Nanobody substitutions against a Brevibacillus MarR family regulator

The surface this nanobody covers is a helical patch of leucine, methionine and other nonpolar side chains, with an aspartate among them and an arginine-bearing loop alongside. It belongs to the target, a MarR family winged helix-turn-helix transcriptional regulator from Brevibacillus. All structures and binding outcomes here come from computation, not experiment.

Target sequence: MPFPSDVLLAISKRMTDSSWEILQILKSKESLAILDLMALSQLKQSKFSTELARLDGAALIEQQKDPKDNRRIFVSINENGLAIMSYRS

Starting nanobody: QVQLQESGGGSVQAGGSLKLSCAASGRDFSIYAMGWFRQAPGQDREFVATILTSGDPYYADSVKGRFTISRDNAKNTGYLQMNSLKPEDTAVYYCAAYVLDPDESNKITRYWGQGTQVTVSS

Predicted structure:
Amino acid sequence: MPFPSDVLLAISKRMTDSSWEILQILKSKESLAILDLMALSQLKQSKFSTELARLDGAALIEQQKDPKDNRRIFVSINENGLAIMSYRS
Amino acid sequence: QVQLQESGGGSVQAGGSLKLSCAASGRDFSIYAMGWFRQAPGQDREFVATILTSGDPYYADSVKGRFTISRDNAKNTGYLQMNSLKPEDTAVYYCAAYVLDPDESNKITRYWGQGTQVTVSS
Repeated sequence: MPFPSDVLLAISKRMTDSSWEILQILKSKESLAILDLMALSQLKQSKFSTELARLDGAALIEQQKDPKDNRRIFVSINENGLAIMSYRS
Repeated sequence: QVQLQESGGGSVQAGGSLKLSCAASGRDFSIYAMGWFRQAPGQDREFVATILTSGDPYYADSVKGRFTISRDNAKNTGYLQMNSLKPEDTAVYYCAAYVLDPDESNKITRYWGQGTQVTVSS
């Protein structure tokens, strides 16, 4: 179940333009290798890492190692991440 | 730790074509994300194209329809086919690769090549 609307609203007020853009990419692609997500975001790696940590800490995304190759990590948007997209001003 | 070597730059007249190559050092290239950037004198590097680990390409608007990015994972090499070149495409072109280190808290490191000059005369 997604977070209550008042929690999603509070989280949305702390989002940056970059964190919204990363979420939009994930919504469009459903799941991406973490390196592919960074490439599409066009952010420098330090900024990307900061924004990804923000999304992860807000529980808007999931990260999973590829079971076939542990050098790969995939990122996906979860139900909270999908729900929060309607709060973008 | 990762070395990138660009080749294929040079001088052409407007309307001409060039193909750039980016050879990566001896690792399994299939797990890298890679792309091309360019820098004209006095300007910041700008994004040109990226090819995802999935093989899907993405382009800056200024090059869509004229440039094609590709990769050959068996040769550890990425390519940028540049057609219909314009004087405004004149720049040093840089290959970039991104590598994930799961043993270092998923640290992402970007590597640049040395750059290759592309000059398009009118």

Numbering runs sequentially along each chain and follows no antibody scheme. Substitutions are always in the binder. Each variant is made from, and compared with, the working design, meaning the best so far.

1. I31, in CDR1, rests against target R71 and R72. What does I31L do there? Predicted affinity is essentially unchanged, and the starting sequence remains the working design. Leucine meets the same arginines, so the exact branching of this side chain seems unimportant.

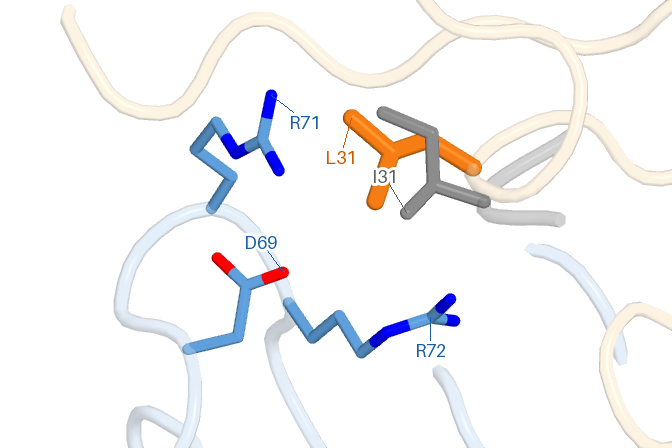
I31L beside target D69, R71 and R72, with the old side chain in gray, the new one in orange and target residues in blue. In every panel, a dashed line is a polar contact in that particular model; a bond that most other predictions lack is treated as absent in the text.

2. D28 in CDR1 forms a salt bridge with target R71, T53 in CDR2 hydrogen-bonds to target D36 and R72, and I108 in CDR3 lies against target L35, M38 and F48. How does D28Q/T53R/I108W fare? It comes out far behind in the prediction, with no reliable placement on the target. Lost polar bonds or crowding by the larger side chains could be responsible, but the three effects cannot be separated.

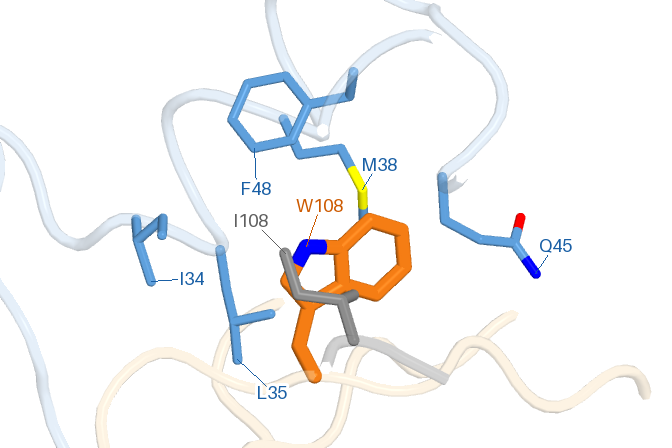
I108W, overlaid on the working design's pose, with target I34, L35, M38, Q45 and F48.

3. L52, in CDR2, sits against target D36 and L40. What happens when L52F puts a ring there? Predicted affinity is much lower, and no dependable binding arrangement emerges. This substitution acts alone, which suggests that the space suits leucine but not a broader, stiffer side chain.

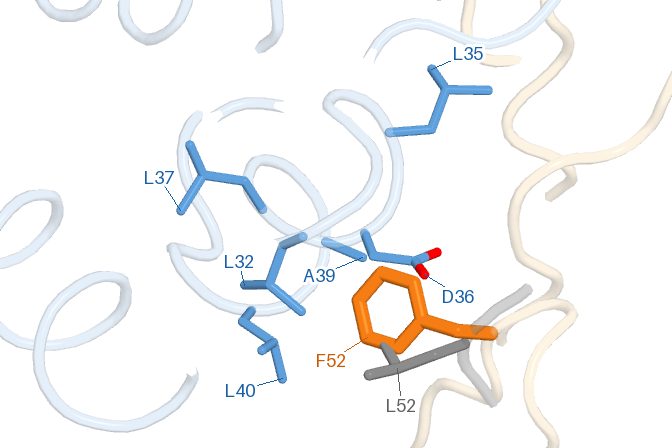
L52F, overlaid on the working design's pose, among target L32, L35, D36, L37, A39 and L40.

4. S54, in CDR2, only grazes target D36, while I108 covers target L35, M38 and F48. What follows from trimming both with S54A/I108V? The modelled interface holds level, and the variant is not adopted. A54 still brushes D36, and V108 exchanges F48 for target I34, so a smaller nonpolar residue appears adequate at 108.

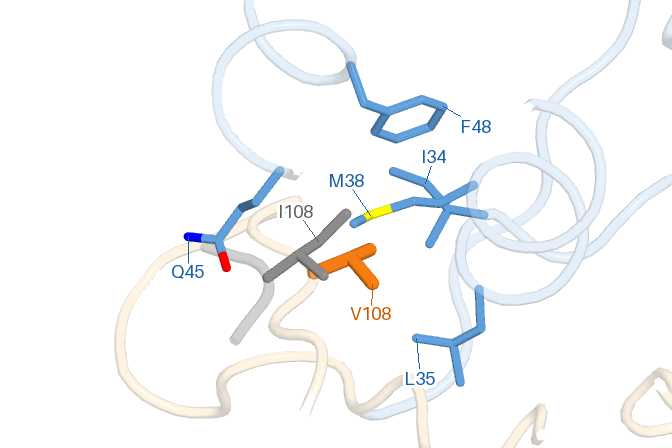
I108V with target I34, L35, M38, Q45 and F48.

5. A33, in CDR1, touches target L35. Y58, in CDR2, hydrogen-bonds to target K29 and leans on it and on L40. How does A33M/Y58A compare? It is predicted to bind more tightly and becomes the working design. M33 reaches target A39 as well as L35, binder T53 gains contact with L35, and A58 makes no lasting contact. Fuller coverage of the nonpolar helix face may explain the gain, though this variant alone cannot assign the credit.

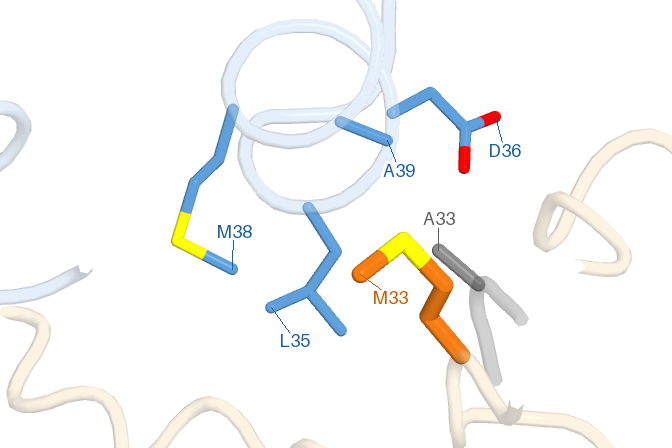
A33M with target L35, D36, M38 and A39.

6. T53 now lies against target L35 and D36 and hydrogen-bonds to D36 and R72, whereas T109 in CDR3 just skims target Q45. What if T53S/T109S removes a methyl group from each? The modelled interface deteriorates, so both threonines stay. S53 keeps its bonds to D36 but loses the close packing and the bond to R72, and binder D28 loses its salt bridge. Position 53 is the likelier cause, since T109 has little contact to give up.

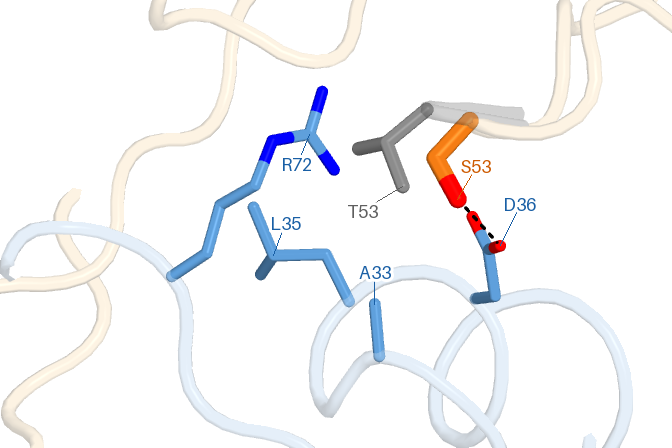
T53S with target A33, L35, D36 and R72.

7. D28 pairs with target R71 but also lies near the similarly charged target D69, and S54 makes a backbone hydrogen bond to target D36. Where does D28N/S54Y land? It falls behind in the prediction and is dropped. N28 hydrogen-bonds to D69 in place of the salt bridge, binder R27 pairs with D69, and Y54 settles against target L32 and D36. Binder T53 loses target L35 and R72, and binder Y98 loses M38, so the new contacts may come at the expense of more useful ones.

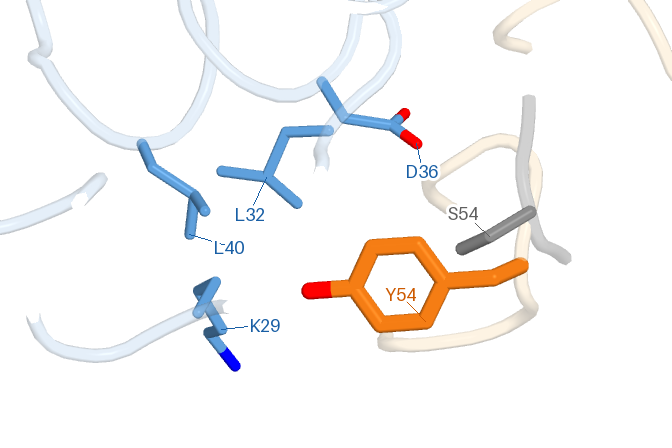
S54Y with target K29, L32, D36 and L40.

8. P102, in CDR3, rests on target R71 and I73, and D28 also engages R71. What does D28N/P102L bring? Predicted affinity is lower, and the working design stands. N28 again bonds to target D69, while L102 keeps R71 but loses I73. Both D28N variants suffer, which casts suspicion on that substitution, although losing proline's rigidity could also matter here.

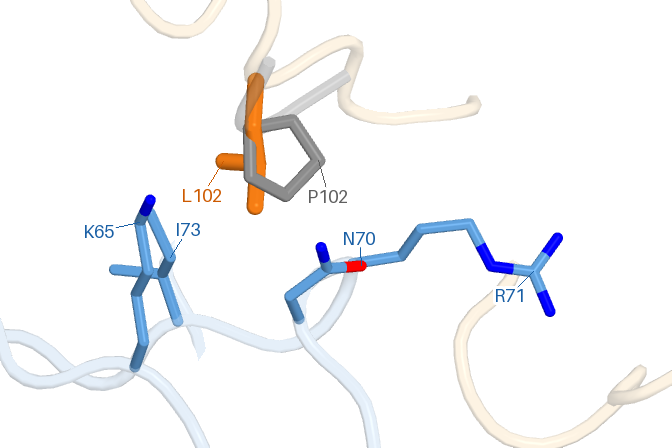
P102L with target K65, N70, R71 and I73.

9. A58 has no consistent partner on the target. What does restoring tyrosine with A58Y do? The prediction hardly moves, and alanine is retained. Y58 touches target L40, while binder T53 loses its bond to R72. Since either residue serves at 58, the gain in variant 5 probably comes from A33M.

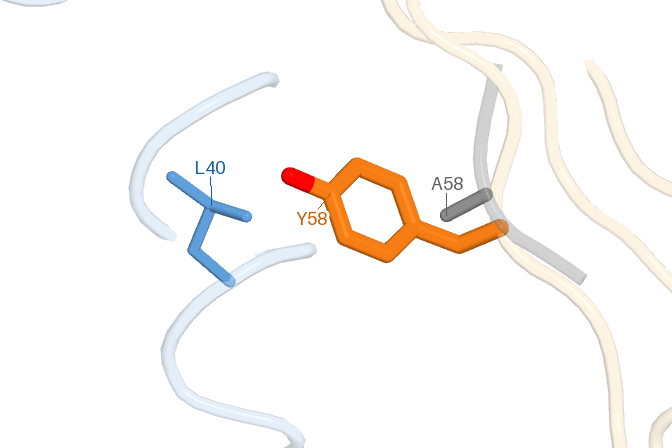
A58Y next to target L40.

10. I31 contacts target R71 and R72, and M33 contacts target L35 and A39. I108 spans target L35, M38, Q45 and F48, with a backbone hydrogen bond to Q45. What comes of I31T/M33A/I108P? The modelled interface improves, and this becomes the working design. T31 and A33 touch the target only lightly, and P108 meets target I34. Meanwhile, binder Y98 gains L35 and A39, and framework F47 meets target Q42. Proline may stiffen CDR3 in a useful shape, but no substitution is isolated, and the contacts do not clearly explain the gain.

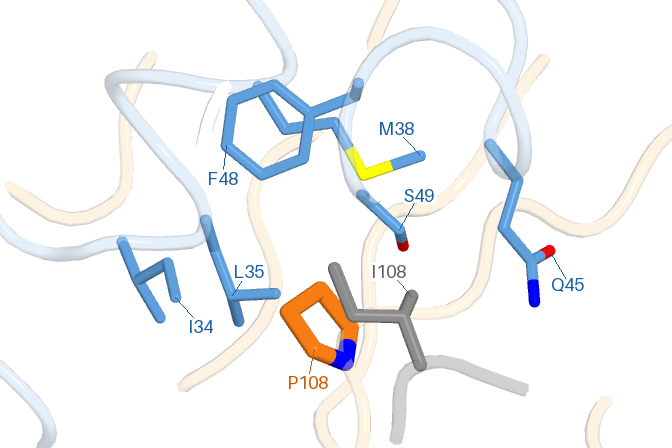
I108P with target I34, L35, M38, Q45, F48 and S49.

11. R110, in CDR3, makes a backbone hydrogen bond to target Q45. What does reversing its charge with R110D do? Predicted affinity is higher, and the substitution joins the working design. D110 lies against target M38 and K44 and hydrogen-bonds to the backbone of Q45, while framework W112 gains contact with K44. A short acidic side chain plausibly suits this lysine's surroundings better than a long basic one, although no salt bridge appears and binder R45 now sits near the lysine's positive charge.

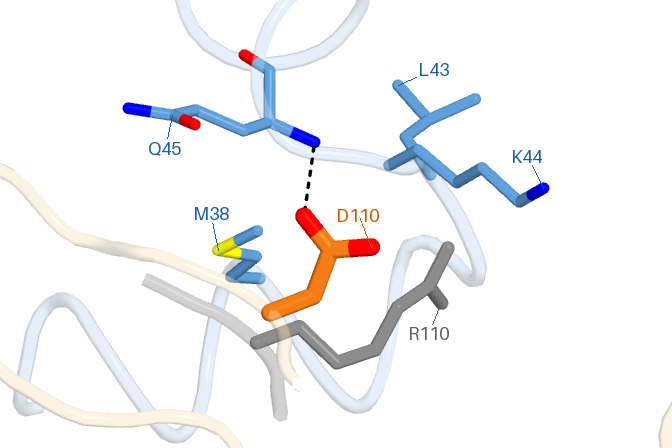
R110D with target M38, L43, K44 and Q45.

12. In CDR3, Y98 covers target M38 and A39, and P108 now touches target I34 and F48. How does Y98W/P108E perform? It is predicted to bind much more weakly and is set aside. W98 adds target L35, and E108 contacts M38 and F48 and hydrogen-bonds to S49, but binder A33, T109 and D110 lose L35, Q45 and K44, respectively. The larger ring may displace its neighbors, or glutamate may be ill suited to the nonpolar patch.

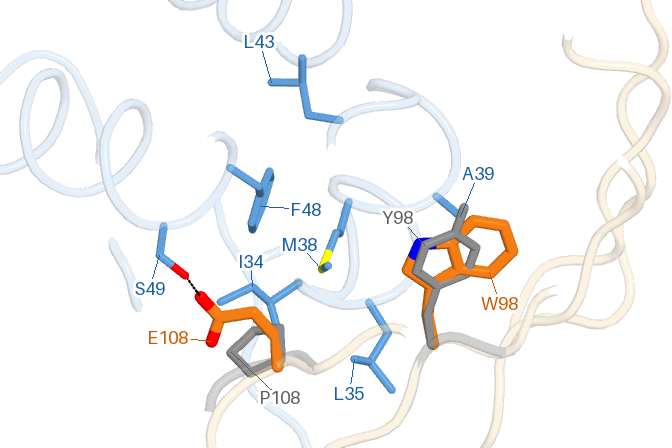
P108E and Y98W with target I34, L35, M38, A39, L43, F48 and S49.

13. L52 adjoins target D36 and L40, while D110 engages target M38, K44 and Q45. What is the effect of L52K/D110F? Predicted affinity is far lower, and the nanobody docks differently. K52 pairs with target D6, and F110 lies against target F3, I11 and A58. Either substitution could undermine the original fit, and neither is kept.

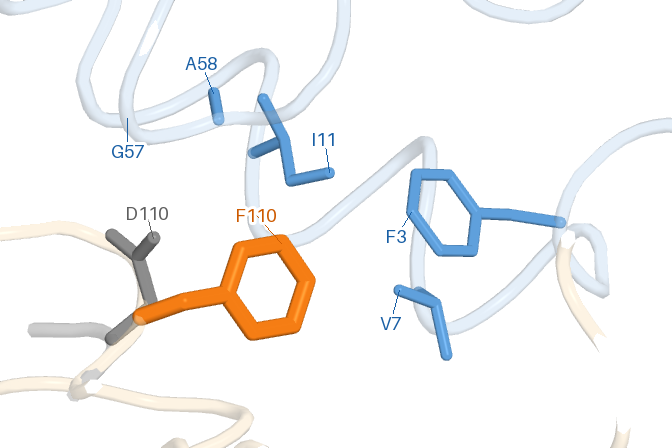
D110F, with the two binders superimposed, beside target F3, V7, I11, G57 and A58.

14. T31 brushes target L35 and R71, and L100 in CDR3 lies against target L35, R71 and I73. Does T31Q/L100I change the picture? The prediction is about even, so the working design stays. Q31 remains peripheral, and I100 keeps only L35. Binder D28 also loses its salt bridge, which suggests that these contacts with the arginine loop are not indispensable.

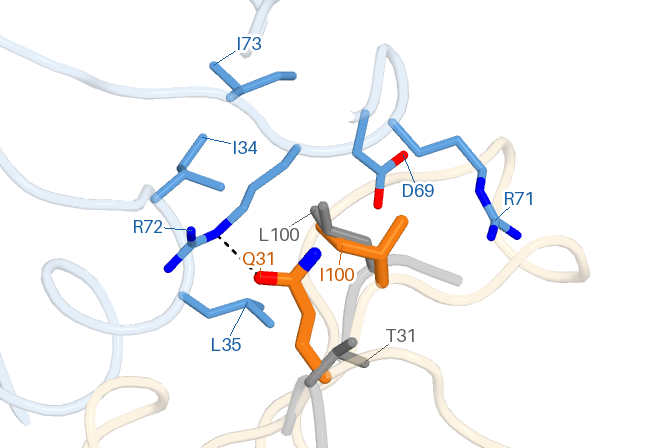
L100I and T31Q with target I34, L35, D69, R71, R72 and I73.

15. T109 now rests against target Q45. What does T109S do by itself? Predicted affinity stays much the same, and threonine remains. S109 lightly touches target M38 and Q45, and binder K107 gains contact with Q45. The methyl group seems dispensable, which points further toward T53S as the problem in variant 6, although the background differs.

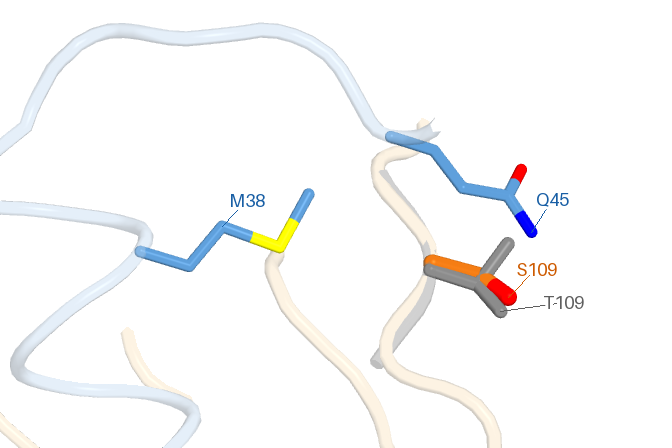
T109S with target M38 and Q45.

16. Y98 sits over target M38 and A39, and its neighbor V99 scarcely reaches target L35. What happens when Y98I/V99Y moves the ring one position along? The variant comes out far behind in the prediction, without a trustworthy pose, and is discarded. Isoleucine may cover the helix poorly, or the new tyrosine may disturb CDR3.

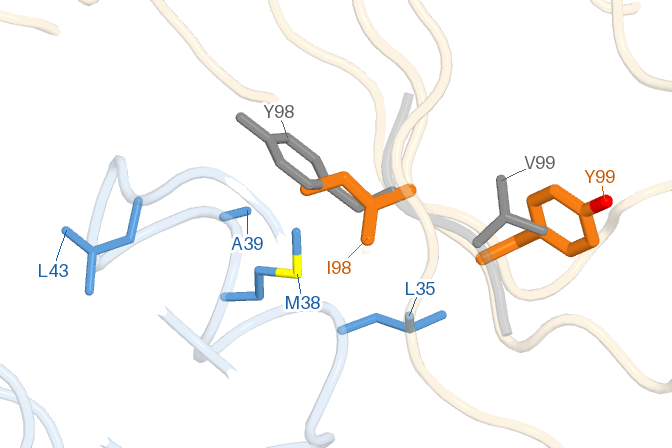
Y98I and V99Y with target L35, M38, A39 and L43.

17. D28 pairs with target R71, A33 touches target L35, and T109 touches target Q45. How do the modest changes of D28E/A33V/T109S add up? The modelled interface deteriorates sharply, and none is adopted. E28 keeps the salt bridge, V33 keeps L35 and S109 grazes M38 and Q45, but binder T53 loses L35 and L100 loses I73. T109S alone is neutral, so suspicion falls on the other two. Methionine fits at 33 in an earlier background, so any fault in valine is more likely its branching than its size.

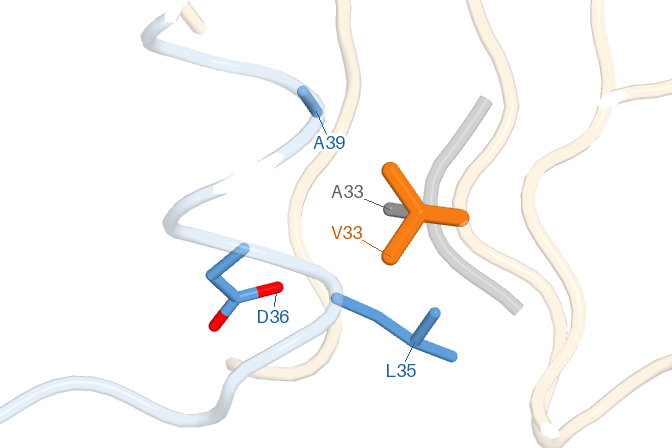
A33V with target L35, D36 and A39.

18. A33 contacts target L35, and D110 contacts target M38, K44 and Q45. What results from A33K/D110A? Predicted affinity is much lower, leaving the working design in place. K33 still meets L35, A110 keeps only a backbone hydrogen bond to Q45, and binder T53 loses its packing against L35 and D36. A charge beside the nonpolar helix face and the loss of aspartate's contacts are both plausible causes.

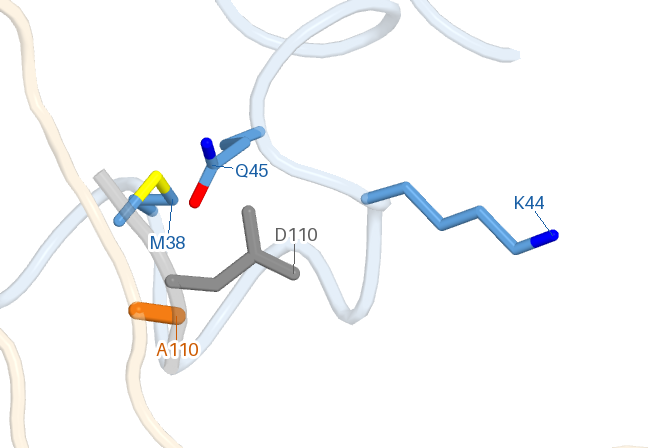
D110A with target M38, K44 and Q45.

The best design overall is variant 11, which differs from the start by I31T/Y58A/I108P/R110D. It is predicted to bind much more tightly than the starting nanobody, and its interface is modelled with confidence.

Final nanobody: QVQLQESGGGSVQAGGSLKLSCAASGRDFSTYAMGWFRQAPGQDREFVATILTSGDPAYADSVKGRFTISRDNAKNTGYLQMNSLKPEDTAVYYCAAYVLDPDESNKPTDYWGQGTQVTVSS

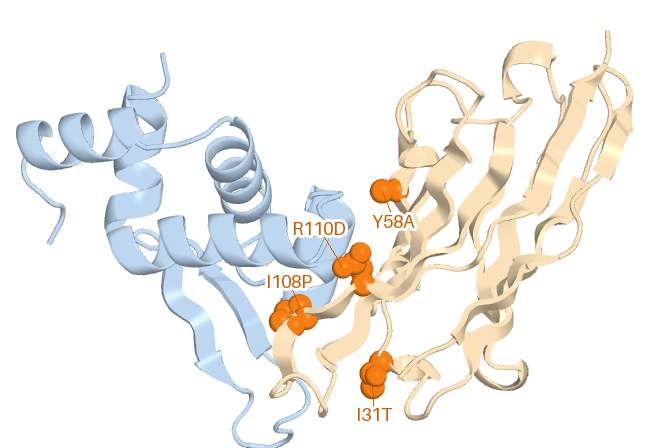
The whole final complex, with the target in pale blue, the binder in pale orange and the side chains that differ from the start as orange spheres.

The predictions favor a binder that fits closely over the target helix carrying L35, D36, M38, A39 and L40. That means leucine at binder position 52, threonine at 53 to combine packing with hydrogen bonds to D36, and tyrosine at 98 over M38 and A39. Alanine or methionine can face L35 from position 33, and leucine or isoleucine from 100. Position 108 suits a compact nonpolar residue near target I34 and F48, with proline in the best design.

At the edges, the clearest single gain in the predictions is aspartate at 110, beside target K44 and Q45. Aspartate at 28, opposite target R71, is worth keeping, though its role is less certain, while positions 31, 58 and 109 accept the alternatives tried. The clearest thing to avoid is phenylalanine at 52. On the weaker evidence of combined substitutions, the predictions also discourage charges at 33, 52, 53 or 108, valine at 33, tryptophan at 108, and replacing T53, Y98 or D110.